Antibody variants against the PH domain of oxysterol-binding protein-related protein 11

The target was the PH domain of human oxysterol-binding protein-related protein 11: MENVYGYLMKYTNLVTGWQYRFFVLNNEAGLLEYFVNEQSRNQKPRGTLQLAGAVISPSDEDSHTFTVNAASGEQYKLRATDAKERQHWVSRLQICTQ

The starting antibody Fv, numbered sequentially along each chain, was: VH: EVQLVQSGAEVKKPGASVKVSCKASGYTFTRYGIHWVRQAPGQGLEWIGGIFPVDGKTVYRRKFQGRVTMTADTSTSTVYMELSSLRSEDTAVYYCARTTDYFSLGVWGQGTLVTVSS VL: DVQVTQSPSSLSASVGDRVTITCRSSQSVKSSEGYDKLSWYLHKPGKAPQLLIYEASTRASGVPDRFSGSGSGTDFTLTISSLQPEDFATYYCMQYATSPITFGQGTKVEIK

Folding the sequences together gives this model.
């Protein structure tokens, strides 16, 4: 299964808001990793989220936003460019939640 | 080249409002937040708030809540900050600044002097 | 609110001196990702502030290597290894870990 990668906006907190991050879905490891930008992709990830047992939730309030809630309790709130890109990410991430 | 160009100096009376513009160029306008910071004479830097053009959401320092409004116009790549019910204490240089990928204020406008005097 | 306190408030130094400015926050500025959300700015009268250091220790693009940042959690230091005439300015630290964003009160560096 091909890995999925690309830019999404990640919500950080009320004051820092949305920040652009480069995401990589590592299918073999069941990990969602992110980097500050694509150029840093070969370095240590800035953050890593275990997908086993995670819940992937598209927003009911818009067509771009979704959340990834890890079994650990850690959450990523993410924003795609459009509804098609969101659907692509959500469907691919859900496969890895098993 | 990333640039933020602000509107010119303003002189206002107490109780009036001021609207300062900040025109962005050289980057994708919706990718980064714009924050406003002011410096009153003889004082340090004070954060006012910020706006995220991608969805128009704002965050304001509590002391400005109810007096400040920030808006973004994506068609002109311009952010506006409006401050109402002006007092002499609002006399300051107002800066807009863009965030970086690491969320620091990496690019600054030239500043706009707002003078409030009776 | 997170209070950020700088020391000293002002200093005088000669060209070539090593200058150290400290910044202390009232609570940790470390993010959930493990990064210290503290930055340093240089501000000269009549000019816009300039970013020097972000995430406590990373130098911004184009900033001379005589500027360095260190520290973690609550205690941070900006060091100018060899002061130059153009370094006359007021320096501010800023925490951006929690709302509201807060600046230190500033440190004025005067060149003798």
């Amino acid at each position: 299964m091909e890995n999925v990668y690309g830019y999404l906006m990640k919500y950080t907190n009320l004051v820092t808001g949305w920040q652009y991050r480069f995401f990589v879905l590592n299918n073999e490891a069941g990990l969602l990793e992110y980097f500050v930008n694509e150029q840093s992709r070969n370095q240590k990830p800035r953050g890593t989220l275990q997908l086993a047992g995670a819940v992937i939730s598209p927003s009911d309030e818009d067509s771009h936003t979704f959340t990834v809630n890890a079994a650990s309790g850690e959450q990523y709130k993410l924003r795609a460019t459009d509804a098609k890109e969101r659907q692509h990410w959500v469907s691919r991430l859900q496969i890895c939640t098993q | 080249e990333v640039q933020l160009v602000q509107s010119g100096a303003e002189v206002k009376k107490p109780g009036a409002s001021v609207k300062v513009s900040c025109k962005a160029s050289g980057y994708t306008f919706t990718r980064y937040g714009i924050h406003w910071v002011r410096q009153a004479p003889g004082q340090g830097l004070e954060w006012i708030g910020g706006i995220f053009p991608v969805d128009g959401k704002t965050v304001y320092r509590r002391k400005f809540q109810g007096r400040v409004t920030m808006t973004a116009d994506t068609s002109t790549s311009t952010v506006y900050m409006e401050l109402s019910s002006l007092r002499s204490e609002d006399t300051a240089v107002y800066y807009c600044a863009r965030t970086t990928d690491y969320f620091s204020l990496g690019v600054w406008g030239q500043g706009t002097l707002v003078t409030v005097s009776s | 609110d997170v209070q950020v306190t700088q020391s000293p408030s002002s200093l005088s130094a000669s060209v070539g001196d090593r200058v150290t400015i400290t910044c202390r926050s009232s609570q940790s500025v470390k993010s959930s990702e493990g990064y210290d959300k503290l930055s340093w700015y240089l501000h000269k009268p009549g000019k816009a502030p300039q970013l020097l250091i972000y995430e406590a220790s990373t130098r911004a693009s184009g900033v001379p290597d005589r500027f360095s940042g260190s520290g973690s959690g609550t205690d941070f230091t900006l060091t100018i290894s060899s002061l130059q005439p153009e370094d006359f300015a007021t320096y501010y630290c800023m925490q951006y870990a929690t709302s509201p964003i807060t600046f230190g009160q500033g440190t004025k560096v005067e060149i003798k």

Nothing here was measured; every structure and outcome is a prediction.

1. Per the model, changing heavy arginine 31 to methionine moved binding downward from the starting design, our first baseline. In CDR-H1, Arg31 had rested against target Tyr20, whereas the mutant could not be placed reliably. Arginine's flat, charged tip may suit that ring better than methionine does.

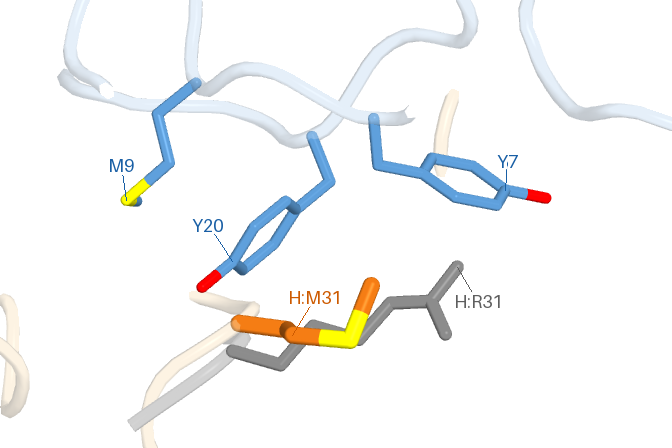
Heavy arginine 31 (gray) to methionine (orange), with target Tyr7, Met9 and Tyr20 (blue). Throughout, dashed lines are the polar contacts of just the one model drawn; only those that persist from model to model count as bonds in the text.

2. The binder with light tyrosine 96 changed to histidine was a stronger predicted hit, and became the baseline. In CDR-L3, tyrosine had only grazed target Val15 and Thr16. Histidine settled against Thr16 and made a backbone hydrogen bond to target Asn13, perhaps because a smaller ring fitted this loop better. Meanwhile, light Glu33 came near the like-charged target Glu74.

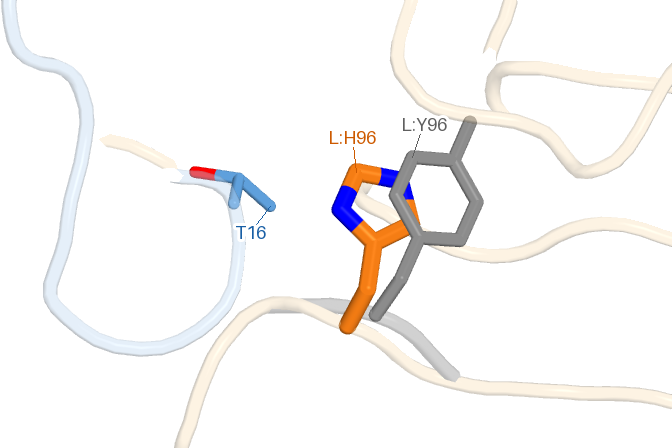
Light tyrosine 96 to histidine, with target Thr16.

3. Edited by heavy aspartate 55 to asparagine and light glutamate 33 to arginine, the binder was predicted to bind far less strongly. Heavy Asp55 had brushed target Trp18 and Arg79, while light Glu33 had hydrogen-bonded to target Tyr34. Reversing the charge near target Glu74 might sound attractive, but no dependable pose emerged, and neither replacement could be blamed alone.

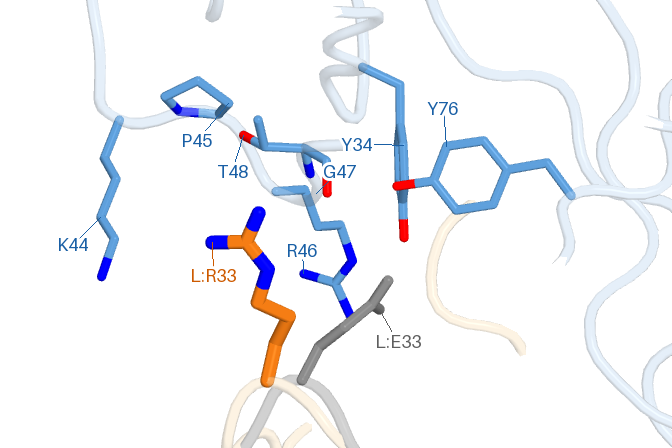
Light glutamate 33 to arginine, laid onto the earlier pose, with target residues including Tyr34, Lys44 and Arg46.

4. With heavy phenylalanine 103 changed to tyrosine, predicted binding went down sharply. Both CDR-H3 rings lay against target Thr16 and Gln19, and tyrosine also reached target Thr12 and hydrogen-bonded to target Arg21. However, light His96 lost its hold on target Asn13 and Thr16, so accommodating the hydroxyl may have disturbed the neighboring fit.

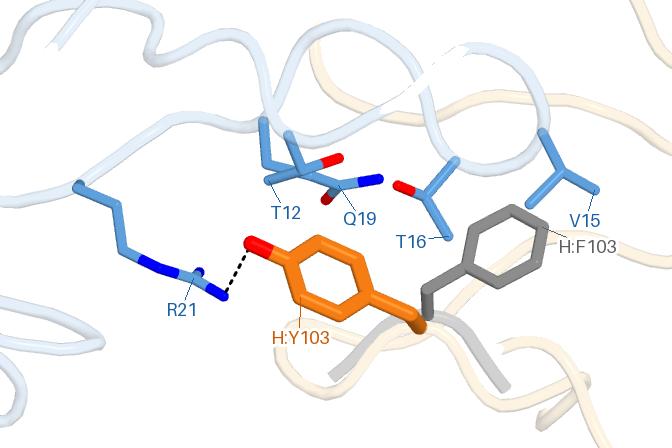
Heavy phenylalanine 103 to tyrosine, with target Thr12, Thr16, Gln19 and Arg21.

5. Let's talk about light glutamate 55 to tyrosine with light serine 99 to aspartate. The pair hurt predicted binding badly. Glu55, in CDR-L2, had formed a salt bridge with target Arg46, and Ser99 had skimmed target Val15. Removing the bridging charge was a plausible cause, but this double mutant gave no trustworthy pose to inspect.

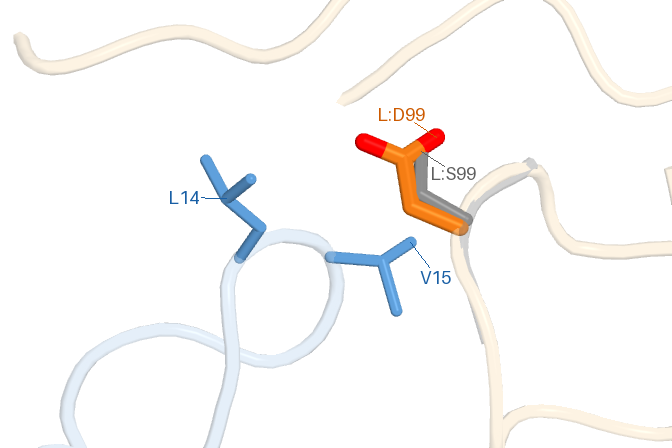
Light serine 99 to aspartate, laid onto the earlier pose, with target Leu14 and Val15.

6. The mutant combining light serine 32 to lysine and light threonine 98 to serine performed better than the baseline in the model, and both replacements were kept. In CDR-L1, Ser32 had lacked a steady partner, while lysine just reached target Glu74, possibly offering some charge attraction. Light position 98 grazed target Val15 either way, and heavy Val54 gained contact with target Arg79. Neither replacement could claim sole credit.

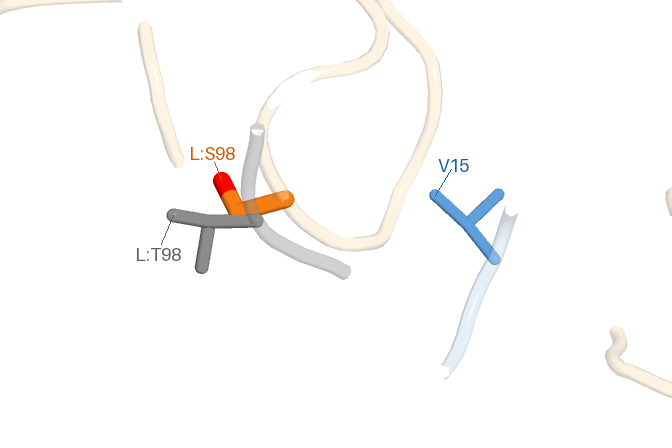
Light threonine 98 to serine, with target Val15.

7. Per the model, binding after heavy phenylalanine 52 to asparagine moved steeply downward. The CDR-H2 ring had covered target Thr16 and Gly17, and without it the binder found no convincing position. Glycine leaves backbone exposed for a flat ring to lie on, a role that small, polar asparagine probably could not fill.

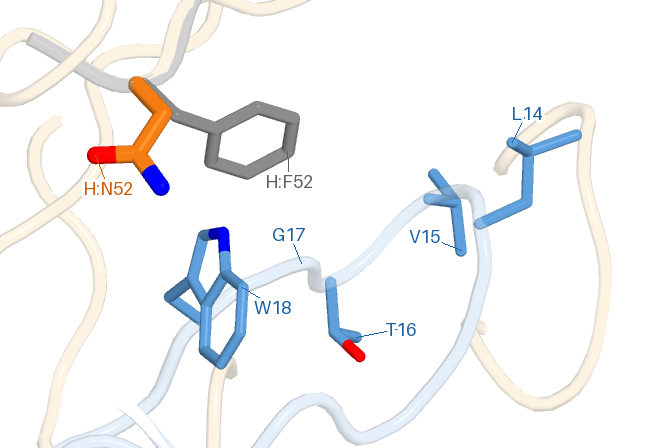
Heavy phenylalanine 52 to asparagine, laid onto the earlier pose, with target Leu14 through Trp18.

8. The binder with light serine 99 changed to asparagine was a comparable predicted hit, and the baseline stood. Both side chains made only glancing contact with target Val15, suggesting that this edge of CDR-L3 had little preference between small, neutral, polar residues.

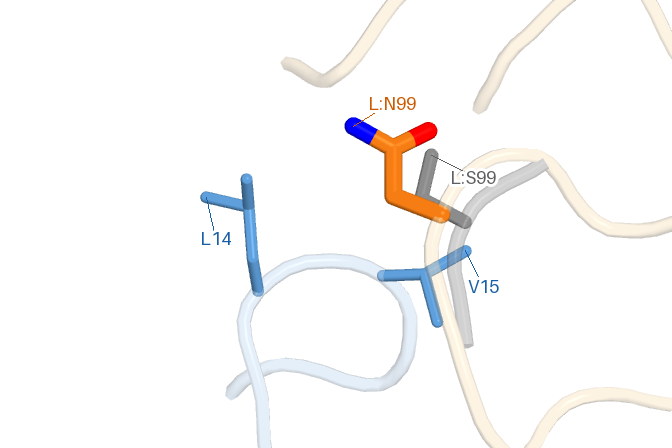
Light serine 99 to asparagine, with target Leu14 and Val15.

9. Edited by heavy valine 59 to tryptophan, the binder was expected to bind much less strongly. This CDR-H2 valine had lightly touched target Leu14 and Val15, and the mutant's placement was uncertain. Although those neighbors are hydrophobic, there may have been too little room for an indole.

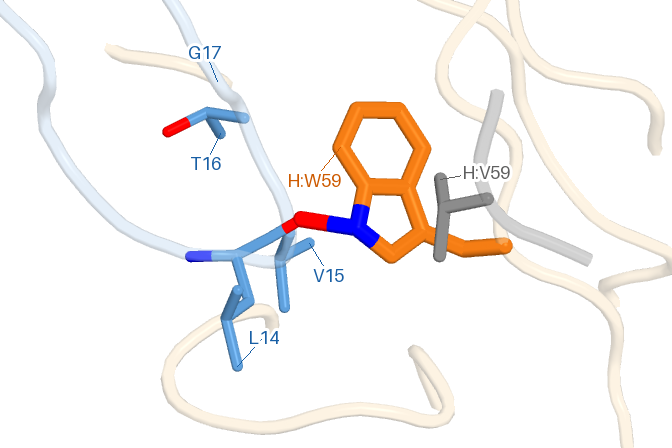
Heavy valine 59 to tryptophan, with target Leu14 through Gly17.

10. With heavy phenylalanine 103 changed to glycine, predicted binding went up, giving a new baseline. The ring had pressed on target Thr16, whereas glycine scarcely met Thr16 and Gln19. Light His96 lost its Thr16 packing, but heavy His35 gained a hydrogen bond to the target Val15 backbone, heavy Phe52 reached Val15, and heavy Val59 met target Leu14. Removing bulk apparently let the target loop sit closer to the heavy chain.

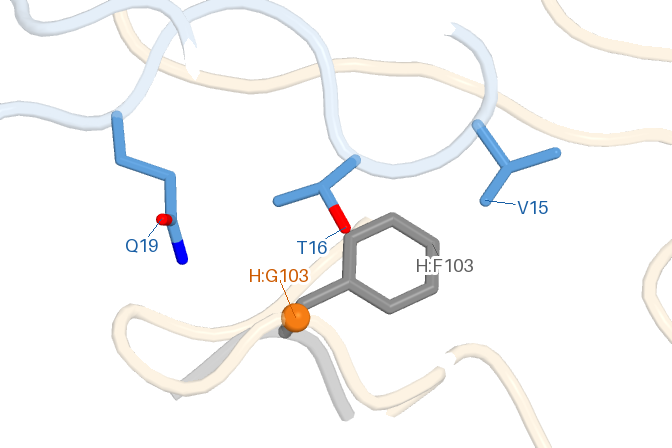
Heavy phenylalanine 103 to glycine, with target Val15, Thr16 and Gln19.

11. Let's talk about light glutamate 55 to histidine with light alanine 97 to serine. Together they greatly hurt modelled binding. The pose changed: His55 had no stable partner in place of the salt bridge to target Arg46, and position 97 traded its backbone hydrogen bond to target Asn13 for faint contact with Val15 and Thr16. Either loss could have mattered.

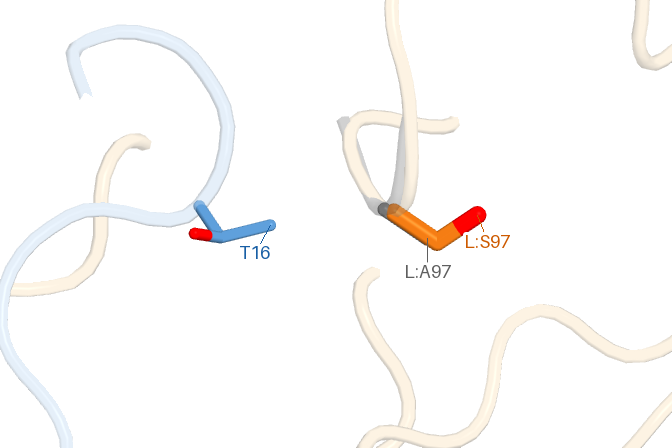
Light alanine 97 to serine, with target Thr16 and the old binder laid onto the new pose.

12. The mutant combining heavy arginine 31 to lysine and heavy valine 54 to glutamine performed worse than the baseline in prediction. Lysine still leaned on target Tyr20, but glutamine kept only target Met9, losing Trp18 and Arg79. Heavy Phe52 shifted from target Val15, Thr16 and Gly17 to Met9 and Trp18. A new salt bridge from heavy Asp55 to target Arg79 seemingly failed to offset the rearranged packing.

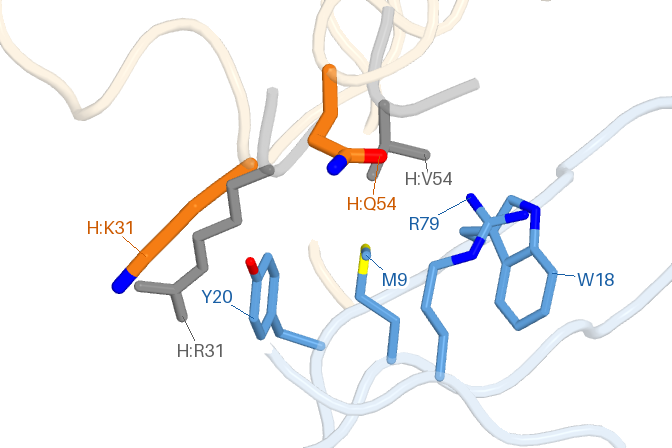
Heavy valine 54 to glutamine and arginine 31 to lysine, with target Met9, Trp18, Tyr20 and Arg79.

13. Per the model, heavy aspartate 55 to glutamate with light serine 99 to aspartate moved binding downward. The longer acid kept the hydrogen bond to target Trp18 and formed a salt bridge with target Arg79, but approached target Asp62, while heavy Val54 lost Arg79. Light Asp99 pressed on target Leu14 and Val15, which serine had only brushed. Repulsion, or a charge against hydrophobic groups, may have outweighed the gains, including new backbone hydrogen bonds elsewhere.

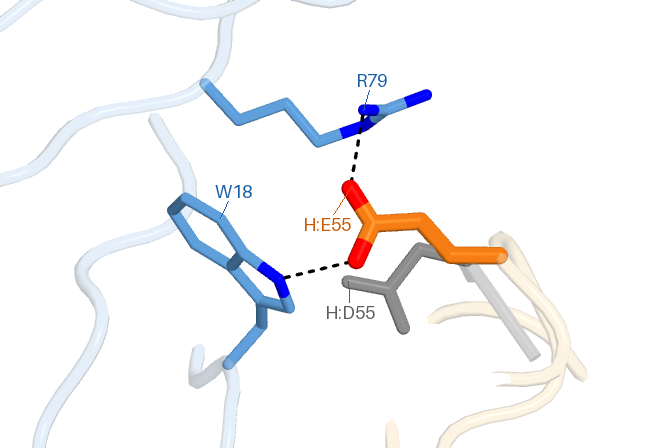
Heavy aspartate 55 to glutamate, with target Trp18 and Arg79.

14. With heavy aspartate 101 changed to tyrosine, computed binding went down. This CDR-H3 position kept its backbone hydrogen bonds to target Gln19 and Arg21 and its contact with target Val36. The ring also met target Tyr20, which gained a hydrogen bond from heavy Arg31. The contacts did not explain the decline.

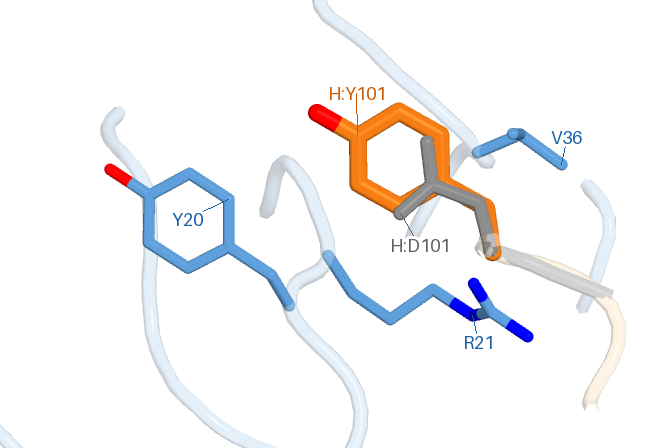
Heavy aspartate 101 to tyrosine, with target Tyr20, Arg21 and Val36.

15. Let's talk about heavy tyrosine 102 to phenylalanine with light glutamate 55 to phenylalanine. The combination severely hurt predicted binding. In an altered pose, heavy position 102 left target Val36 and Arg46 for Met9 and Tyr20, and light Phe55 found no lasting contact. Losing the Arg46 salt bridge was again a suspect, though not an isolated one.

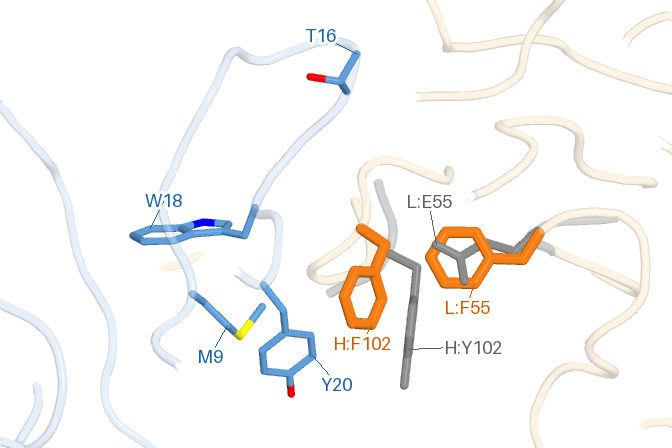
Heavy tyrosine 102 and light glutamate 55 to phenylalanine, with target Met9, Thr16, Trp18 and Tyr20 and the old binder laid onto the new pose.

16. The heavy glycine 103 to tyrosine mutant performed far worse than the baseline in the model. Tyrosine lay firmly against target Thr16 and Gln19, which glycine had hardly reached, but heavy Asp101 lost its backbone hydrogen bond to Gln19. Once more, a large ring here seemed to make contacts at its neighbors' expense.

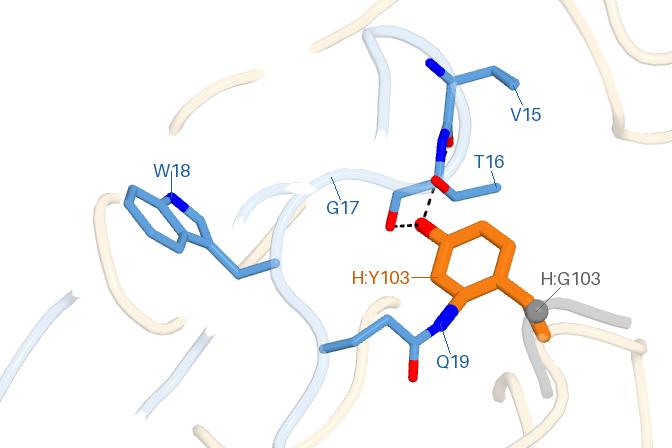
Heavy glycine 103 to tyrosine, with target Val15 through Gln19.

17. Edited by heavy glycine 103 to asparagine, the binder was predicted to bind about as strongly, so glycine stayed. Asparagine turned faint contacts into hydrogen bonds with target Gln19 and the Thr16 backbone, while heavy His35, Trp47 and Phe52 lost interactions with target Val15. Gains and losses appeared to cancel.

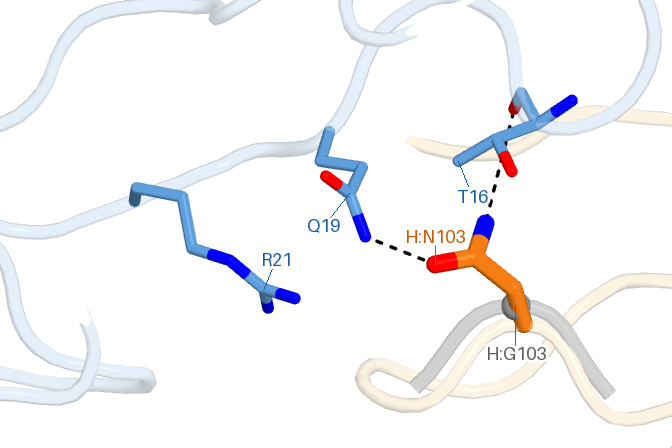
Heavy glycine 103 to asparagine, with target Thr16, Gln19 and Arg21.

The best design was mutant 10, carrying light Lys32, His96 and Ser98 and heavy Gly103. It ranked far above the start in predicted binding, with a moderately confident interface.

Its sequence was: VH: EVQLVQSGAEVKKPGASVKVSCKASGYTFTRYGIHWVRQAPGQGLEWIGGIFPVDGKTVYRRKFQGRVTMTADTSTSTVYMELSSLRSEDTAVYYCARTTDYGSLGVWGQGTLVTVSS VL: DVQVTQSPSSLSASVGDRVTITCRSSQSVKSKEGYDKLSWYLHKPGKAPQLLIYEASTRASGVPDRFSGSGSGTDFTLTISSLQPEDFATYYCMQHASSPITFGQGTKVEIK

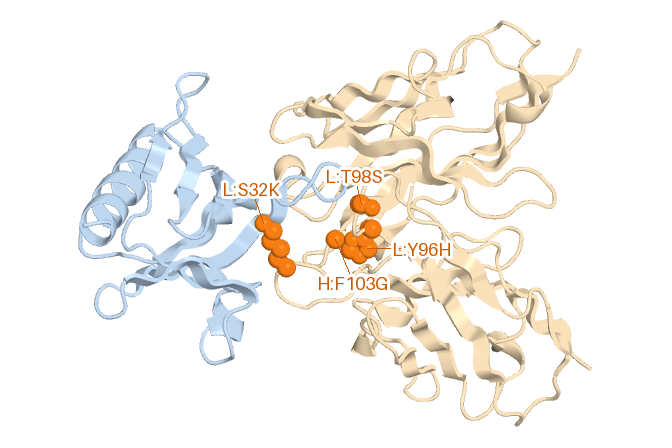
The final complex, with the target pale blue, the binder pale orange and side chains that differ from the start as orange spheres.

So what did this target want? The predictions favored a close fit around its Leu14 to Gly17 loop, supplied by heavy His35, Trp47, aromatic Phe52 and compact Val59, along with light Ile101. They preferred glycine or asparagine to a ring at heavy 103, and histidine to tyrosine at light 96, beside the backbone hydrogen bond from light Ala97 to target Asn13.

Along the target's strands, they favored heavy Arg31 on Tyr20 and heavy Asp101 by Gln19 and Arg21. On the less direct evidence of paired replacements, they also favored heavy Val54 and Asp55 by target Trp18, heavy Tyr102 on target Val36, and especially an acid at light 55 facing target Arg46. They argued against removing that acid, giving up the ring at heavy 52, or putting large aromatics at heavy 59, 101 or 103, even where the extra bulk added contacts.